The target is a short stretch of the DNA translocase FtsK, a motor protein that moves chromosomal DNA during bacterial cell division, here from an unclassified Endozoicomonas. The site spans strands, adjoining loops and parts of helices, and the binder is an antibody Fv.

Target sequence: TQEQEPEETELSKLEEARQLIREQTPGEMISVRFVKDSLKVGYPKAKHIIKQMEQMGLIAASGKSFIVNGE

Starting design: VH: QVQLVQSGAEVKKPGSSVKVSCKASGGSFNDLLYSWVRQAPGQGLEWMGGIIVVPGKTNYAQKFQGRVTITADESTSTAYMELSSLRSEDTAVYYCARFSQYAGSDGLTDIWGQGTMVTVSS VL: DIQMTQSPSTLSASVGDRVTITCRASQSVNNRLAWYQQKPGKAPKLLIYKASNLQSGVPSRFSGSGSGTEFTLTISSLQPDDFATYYCQQLKRWPFTFGGGTKVEIK

A model of the two together, with the target as the first chain:
Amino acid sequence: TQEQEPEETELSKLEEARQLIREQTPGEMISVRFVKDSLKVGYPKAKHIIKQMEQMGLIAASGKSFIVNGE
Amino acid sequence: QVQLVQSGAEVKKPGSSVKVSCKASGGSFNDLLYSWVRQAPGQGLEWMGGIIVVPGKTNYAQKFQGRVTITADESTSTAYMELSSLRSEDTAVYYCARFSQYAGSDGLTDIWGQGTMVTVSS
Amino acid sequence: DIQMTQSPSTLSASVGDRVTITCRASQSVNNRLAWYQQKPGKAPKLLIYKASNLQSGVPSRFSGSGSGTEFTLTISSLQPDDFATYYCQQLKRWPFTFGGGTKVEIK
């Protein structure tokens, strides 16, 4: 198994995303656009970050939106 | 329009349990936060706990931890709150409420049930 | 749990008065603060969300302000329909605690 670290830019944006979600109310819905605009990234990167947050259990898919899980 | 219809009033003895239902009708049930709020006669509102129906995540106020259980049944569009080890101090009207809001946008929709009176007396 | 302290607990006022109700949080809730109106025998009704946003259908005489730990609900000119009990609620973190309430009574 090859040992690799994520790019520093990806780590920084993912940490910003974790903080962004922490500032939301549990049960709030978020969109790809909300994440894109808040983190000031492009759509492909916003979708990637959303997938990572889903995998971490911070949000859950809900139709075309995502619902914030509580802490 | 969505309505939350709660089960009827109950009279309970100390030490027993009560389970109150909250059925959503006229709209969707999933993907939302349902809260349970009680109000003793002449007193203020007290948040007991809530559930995010998908994925079923719950949280309870510290005062009720260990005595309250909140669940949801997607197939019947019904949320439930069960309170155990009842005491006279648990005499109250129990409300369910649903909240819908989007991060970074306008508006919040709050829908409340009609309330369920639970009386605990010996 | 975040404690919400609401004052005054009871307020007597006349139609036309400016009414101010305050709510203090034991720790910062940013702008995640809601205000509700409740009349006897009825469920609460949302007035203000995210500290200062007026809910659709709520008269413009209601306004909210504040952030962090201190919040204010103001009724600029009290109307007969406004005699009710008002509650704040923080929606920043589980559990979503309420203030103790302020009953606004006719003088």

The site runs roughly from Glu23 to Phe34 and from Gly57 to Gly70. Antibody residues carry H: or L: for the heavy or light chain and are numbered sequentially along each chain, while target residues have no prefix. Every structure and every verdict on binding here comes from computation rather than experiment.

Each trial modifies the best design so far and is judged against it. Substitutions are carried forward only where stated.

What happens with arginine in place of H:Lys57, lysine in place of H:Tyr102 and serine in place of L:Asn30?

Prediction: The modelled interaction is essentially unchanged, and the starting design stays. Arginine copies the lysine, lying against Asn69 and hydrogen bonding to the Gly70 backbone. H:Lys102 only grazes Met29, where tyrosine packed, and L:Ser30 gives up a hydrogen bond to Glu23, so those contacts appear dispensable at this stage.

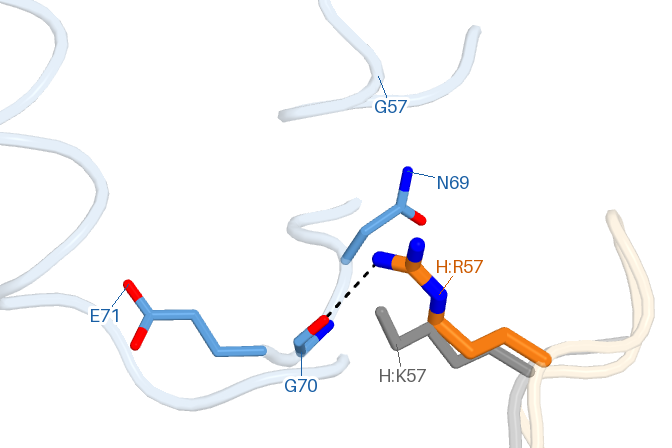
Arginine (orange) in place of H:Lys57 (gray), with target residues Asn69, Gly70 and Glu71 in blue. In every panel, a dashed line is a polar contact in that particular model; the discussion ignores those that don't recur across predictions.

How does the complex respond to serine in place of H:Ile52 and glutamate in place of H:Gln101?

Prediction: Predicted binding is weaker, and the model cannot place the antibody reliably. Isoleucine had rested on Pro26, Gly27 and Ile67, and glutamine against Glu28. Serine offers little nonpolar surface and glutamate could repel Glu28, but without a dependable structure both explanations are conjecture.

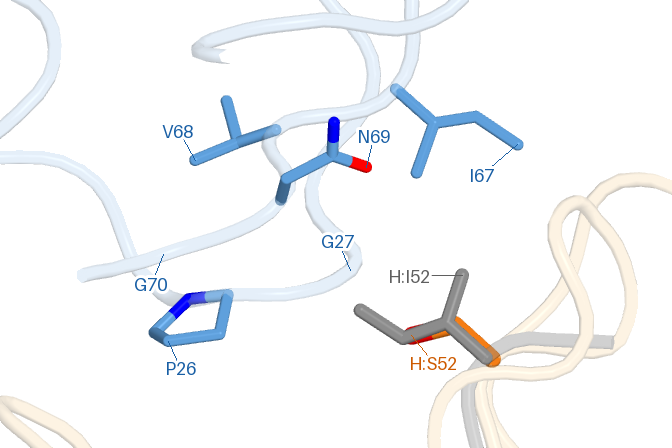
Serine in place of H:Ile52, with the target's Pro26, Gly27 and Ile67.

What about phenylalanine in place of H:Tyr102 and threonine in place of L:Arg32?

Prediction: The pair is predicted to destabilize the complex, and again no trustworthy arrangement emerges. Tyrosine had packed on Met29. The arginine, in the first light-chain loop, had formed a salt bridge with Glu28 and hydrogen bonds to Gln24 and the Glu23 backbone. Threonine is short and neutral, so losing that network is a plausible cause.

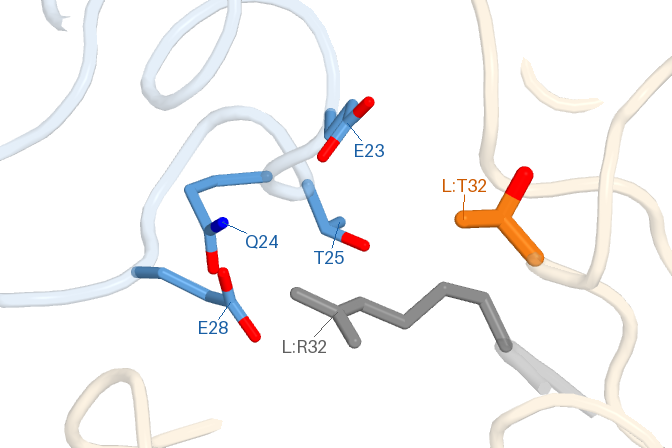
Threonine in place of L:Arg32, near the target's Glu23, Gln24 and Glu28.

Suppose we put phenylalanine in place of H:Pro55 and phenylalanine in place of L:Trp94?

Prediction: This is a predicted gain, and both substitutions are carried forward. Proline, in the second heavy-chain loop, hardly reached Ala60 and Asn69. The new ring spreads over Ile59, Ala60, Ile67, Val68 and Asn69, and neighbouring H:Val54 settles onto Ala60. L:Phe94 meets Pro26 as tryptophan did, while L:Arg93 loses its salt bridge with Glu71. Covering the largely nonpolar strand surface is the likelier benefit, though the two changes are not separated.

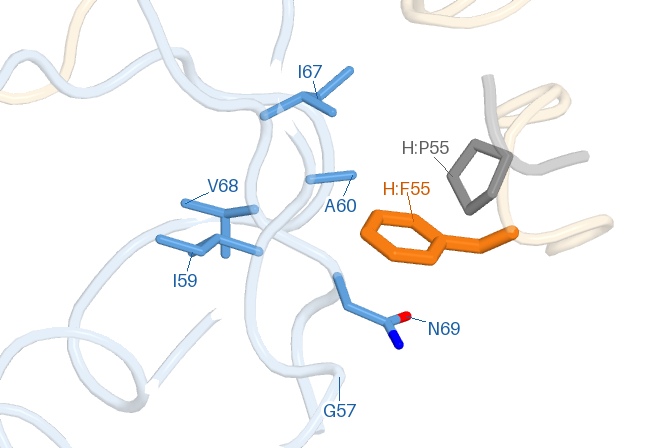
Phenylalanine in place of H:Pro55, with the target's Ile59, Ala60, Ile67, Val68 and Asn69.

What follows from phenylalanine in place of H:Tyr102 and valine in place of L:Phe96?

Prediction: Predicted affinity is lower. H:Phe102 keeps the tyrosine's contact with Met29, but valine, in the third light-chain loop, has no lasting hold on Thr25, where the ring used to sit. H:Ile52 also slips off Ile67. The smaller side chain may leave a gap, although a cost from removing the tyrosine hydroxyl cannot be excluded.

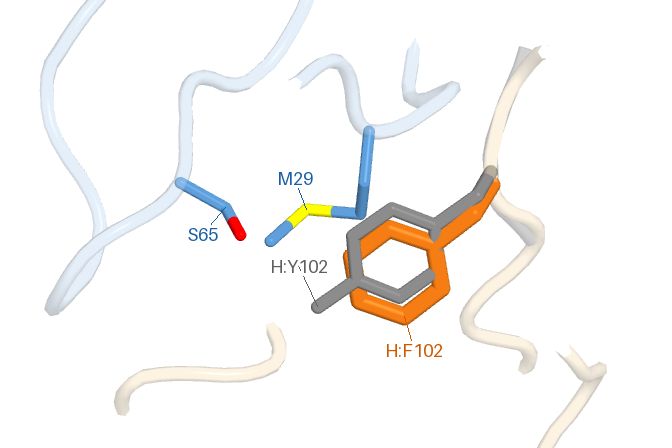
Phenylalanine in place of H:Tyr102, beside the target's Met29 and Ser65.

Now what of asparagine in place of H:Ile52, methionine in place of H:Phe55 and threonine in place of L:Leu91?

Prediction: The modelled interaction gets weaker. Asparagine leaves Pro26 and only brushes Gly27 and Ile67, while methionine retains just Ala60 and Asn69 from the ring's footprint. L:Thr91 preserves the hydrogen bond to Thr25, which is made by its backbone. Thinner nonpolar packing by the heavy chain is the probable explanation.

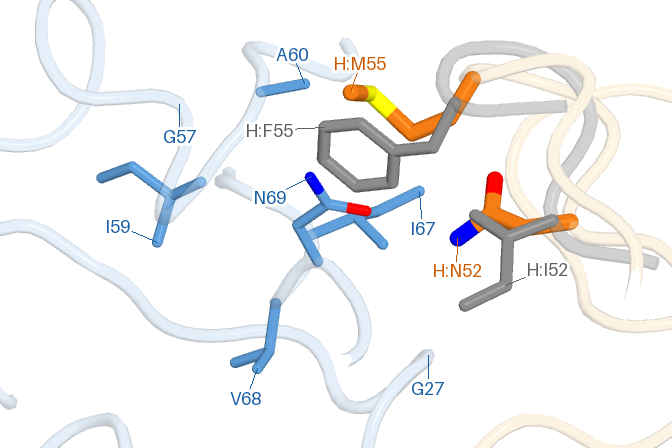
Methionine in place of H:Phe55 and asparagine in place of H:Ile52, with the target's Gly27, Ala60, Ile67 and Asn69.

How do phenylalanine in place of H:Tyr102 and phenylalanine in place of L:Arg32 fare?

Prediction: They bring a predicted loss. The Met29 contact survives, and L:Phe32 lies against Gln24, Thr25 and Glu28, but the arginine's hydrogen bond and salt bridge are gone, and L:Phe96 leaves Thr25. This polar, acidic spot seems to prefer a positive charge to a ring. Note, though, that both replacements of L:Arg32 come with H:Phe102, which could share the blame.

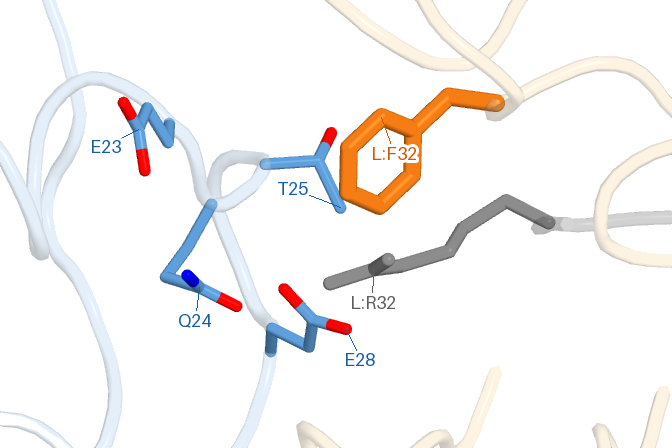
Phenylalanine in place of L:Arg32, with the target's Gln24, Thr25 and Glu28.

What should we expect from threonine in place of H:Phe55 and glutamate in place of H:Ala103?

Prediction: Predicted binding weakens. Threonine scarcely reaches Ala60 and Asn69, and H:Val54 and H:Ile52 lose Ala60 and Pro26, respectively. In the third heavy-chain loop, glutamate keeps the alanine's backbone bond with Met29 and its packing on Phe34, leaves Glu28, and adds Ile30 and hydrogen bonds to Ser31. New hydrogen bonds apparently cannot offset the missing ring, and an acid near Glu28 may carry its own cost.

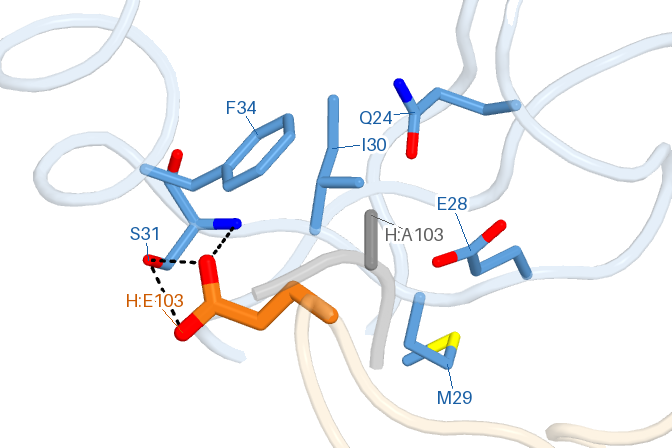
Glutamate in place of H:Ala103, with the target's Glu28, Met29, Ile30, Ser31 and Phe34.

Where do leucine in place of H:Phe55 and leucine in place of L:Phe96 take us?

Prediction: The modelled complex is less stable. H:Leu55 holds Ile67 and Asn69 but not Ile59, Ala60 or Val68, and L:Leu96 no longer settles on Thr25. Both replacements are hydrophobic, which suggests that the size and flat shape of a ring matter at one or both positions.

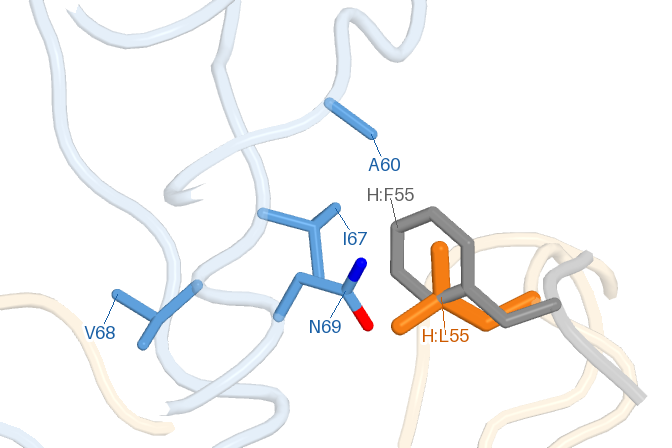
Leucine in place of H:Phe55, with the old binder laid onto the new pose, near the target's Ala60, Ile67 and Asn69.

What is the effect of asparagine in place of H:Ile52 and arginine in place of L:Lys92?

Prediction: Predicted affinity falls. Asparagine again gives up the isoleucine's packing on Pro26, Gly27 and Ile67. L:Arg92 keeps the hydrogen bond to the Glu23 backbone and packs against that residue, but loses its own backbone bond to Thr25. Every polar replacement of H:Ile52 has accompanied a predicted loss, hinting that this spot needs a nonpolar side chain.

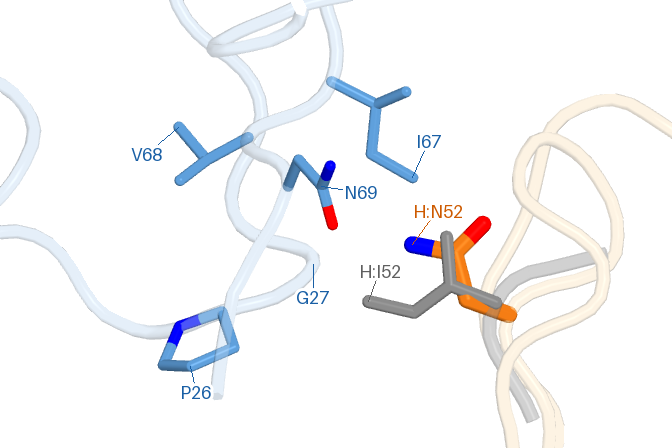
Asparagine in place of H:Ile52, with the target's Pro26, Gly27, Ile67 and Val68.

And phenylalanine in place of H:Leu32, together with arginine in place of H:Ala103?

Prediction: The pair is predicted to stabilize the complex greatly, and both are carried forward. Leucine, in the first heavy-chain loop, only skimmed Ser62 and Ile67, whereas phenylalanine packs on Met29. Arginine keeps the alanine's contacts with Glu28, Met29 and Phe34, adds Ile30, and hydrogen bonds to Gln24, which L:Arg32 releases. A ring suits methionine's flexible, nonpolar side chain, and arginine offers a long stem for packing with a positive tip near an acid. Either or both could account for the result.

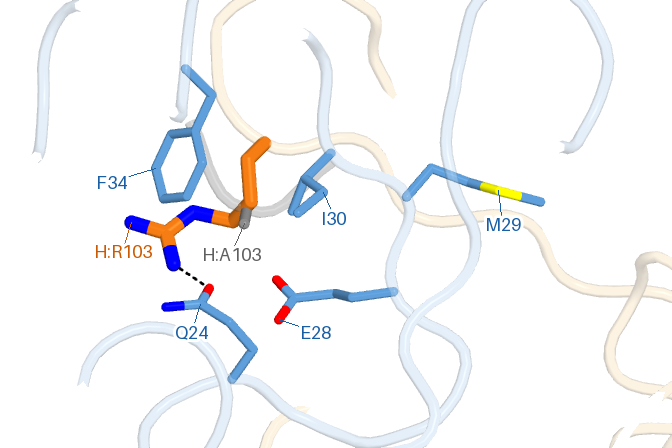
Arginine in place of H:Ala103, with the target's Gln24, Glu28, Met29, Ile30 and Phe34.

What do glutamate in place of H:Asp31 and threonine in place of H:Lys57 do?

Prediction: Predicted affinity stays about level, so neither is kept. Glutamate loses the aspartate's side-chain hydrogen bond to Ser62 but retains the backbone bond and the packing. Threonine trades the lysine's packing on Pro26 and Asn69, and its bond to the Asn69 backbone, for a bond to that residue's side chain. Both spots seem to accept alternative polar residues.

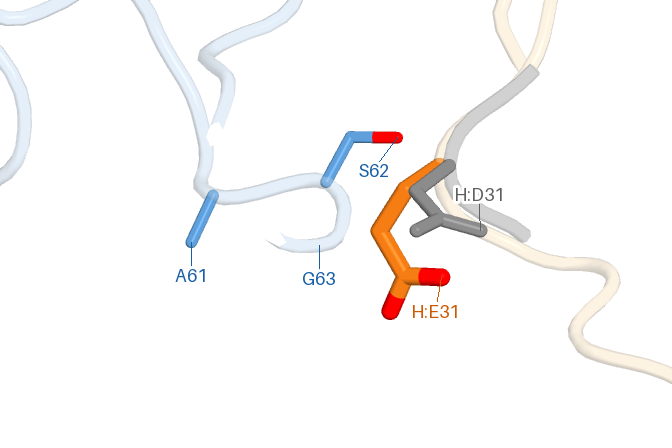
Glutamate in place of H:Asp31, beside the target's Ala61, Ser62 and Gly63.

What if threonine in place of H:Lys57 comes with lysine in place of L:Arg93?

Prediction: There is no appreciable change in predicted binding, and the best design so far stands. Threonine makes the same exchange at Asn69, and as in the previous trial H:Phe55 loses Val68. L:Arg93 had no persistent partner and lysine merely brushes Thr25, so that charge-preserving swap probably matters little.

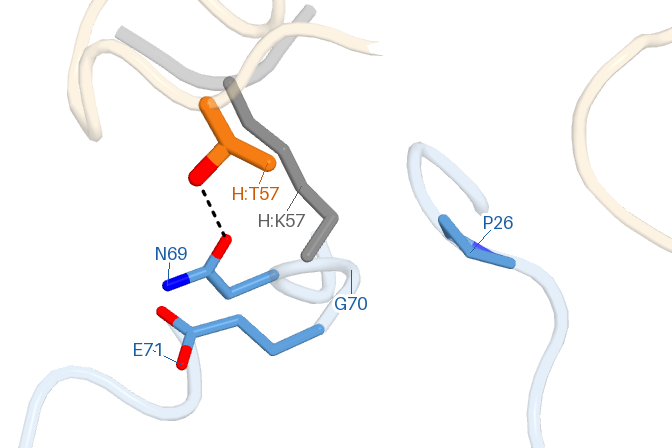
Threonine in place of H:Lys57, with the target's Pro26, Asn69 and Gly70.

How does the design take glycine in place of H:Asp31 and threonine in place of H:Phe55?

Prediction: The modelled interaction gets much weaker. Glycine loses the hydrogen bonds and packing at Ser62. Threonine hydrogen bonds to Asn69 but abandons the ring's broad footprint, while H:Ile52 shifts from Pro26 and Gly27 toward Asn69 and H:Val54 leaves Ala60. Stripping two neighbouring anchors at once may explain the size of the drop.

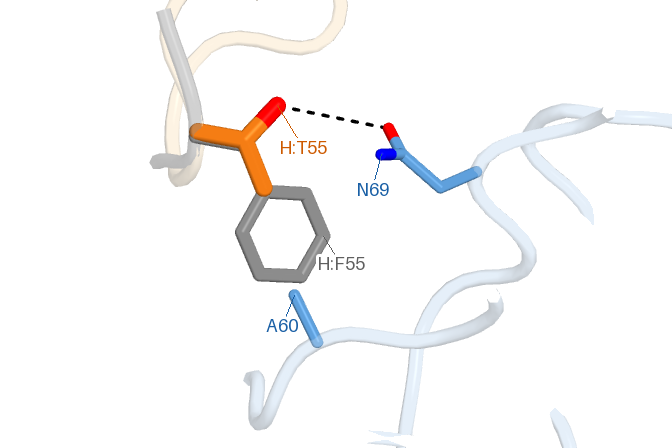
Threonine in place of H:Phe55, with the old binder laid onto the new pose, near the target's Ala60 and Asn69.

What comes of valine in place of H:Tyr102 and phenylalanine in place of H:Arg103?

Prediction: The result is a large predicted loss. Valine still packs on Met29 and adds Ser65. Phenylalanine keeps Glu28, Phe34 and the backbone bond with Met29, and gains a backbone bond with Ser31, but loses Ile30 and the hydrogen bond to Gln24. Bulk alone seems a poor substitute for the arginine's charged tip, though valine may contribute too.

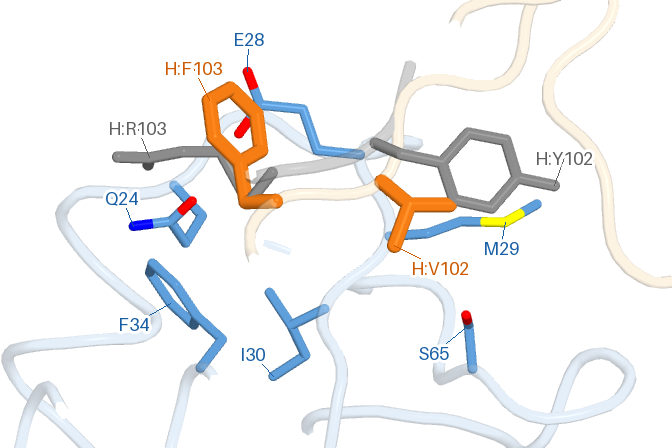
Phenylalanine in place of H:Arg103 and valine in place of H:Tyr102, with the target's Gln24, Glu28, Met29, Phe34 and Ser65.

How about tyrosine in place of H:Leu33 and valine in place of H:Arg103?

Prediction: Predicted affinity is far lower. Tyrosine packs on Gly27, where leucine had only a faint touch on Ile67, and H:Phe55 loses Val68. Valine retains the arginine's packing partners and its backbone bond, yet cannot hydrogen bond to Gln24. Both steep declines involving this position remove that bond and the positive charge, which points to their importance without isolating it.

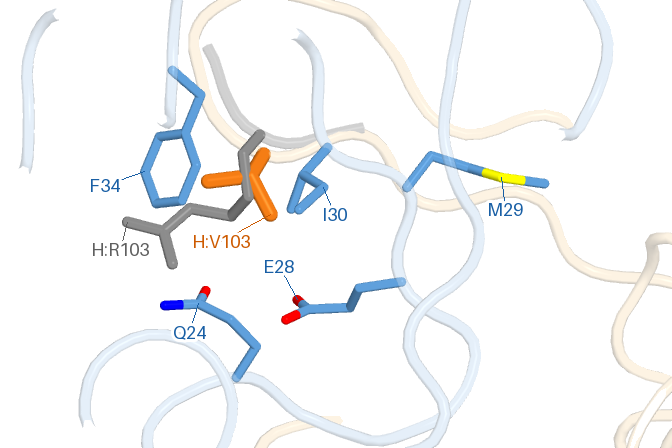
Valine in place of H:Arg103, with the target's Gln24, Glu28, Ile30 and Phe34.

What happens with threonine in place of H:Lys57, threonine in place of H:Ser100 and serine in place of L:Pro95?

Prediction: Predicted binding is stronger, and all three are carried forward. H:Thr100, with its extra methyl group, packs on Met29, which serine only grazed. H:Thr57 again bonds to Asn69, and neither residue at L:95 holds the target. H:Leu33 gains Gly27 and H:Ile52 gains Asn69, while H:Phe55 loses Val68. Since H:Thr57 appeared in two neutral trials, closer packing on Met29 is a reasonable guess, although L:Ser95 could act indirectly through its loop.

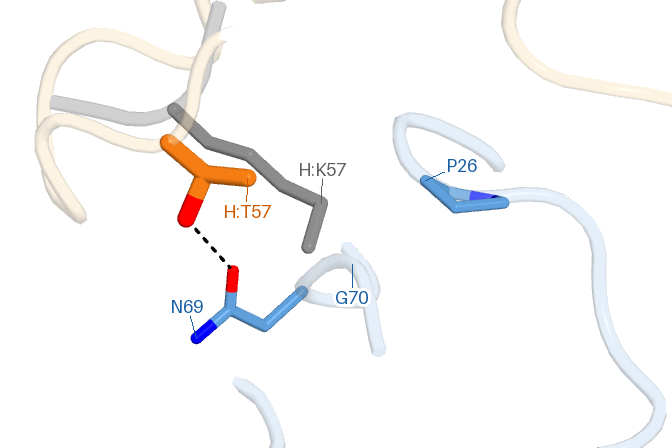
Threonine in place of H:Lys57, near the target's Pro26, Asn69 and Gly70.

That last design is the best overall, with a confidently modelled interface and far stronger predicted binding than the start.

Final design: VH: QVQLVQSGAEVKKPGSSVKVSCKASGGSFNDFLYSWVRQAPGQGLEWMGGIIVVFGTTNYAQKFQGRVTITADESTSTAYMELSSLRSEDTAVYYCARFTQYRGSDGLTDIWGQGTMVTVSS VL: DIQMTQSPSTLSASVGDRVTITCRASQSVNNRLAWYQQKPGKAPKLLIYKASNLQSGVPSRFSGSGSGTEFTLTISSLQPDDFATYYCQQLKRFSFTFGGGTKVEIK

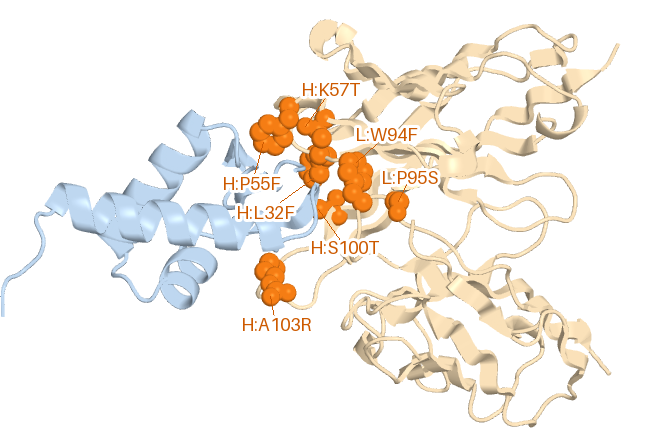
The whole final complex, with the target pale blue, the binder pale orange and side chains that differ from the start as orange spheres.

So what does this target want from a binder? Remembering that substitutions always came in groups, the predictions favor a broad aromatic ring at H:55 over Ile59, Ala60 and Ile67, beside a nonpolar H:Ile52 on Pro26 and Gly27. They favor surrounding Met29 with H:Phe32, H:Thr100 and H:Tyr102 while H:101 and H:103 hydrogen bond to its backbone. Around Gln24 and Glu28 they favor arginine at both H:103 and L:32. Rings at L:94 and L:96 cover Pro26 and Thr25, and an acidic residue at H:31 holds Ser62. H:57 accepts several polar side chains.

The predictions argue against shrinking the rings at H:55 and L:96, making H:52 polar, stripping H:31 to glycine, or replacing either of those arginines with an uncharged residue.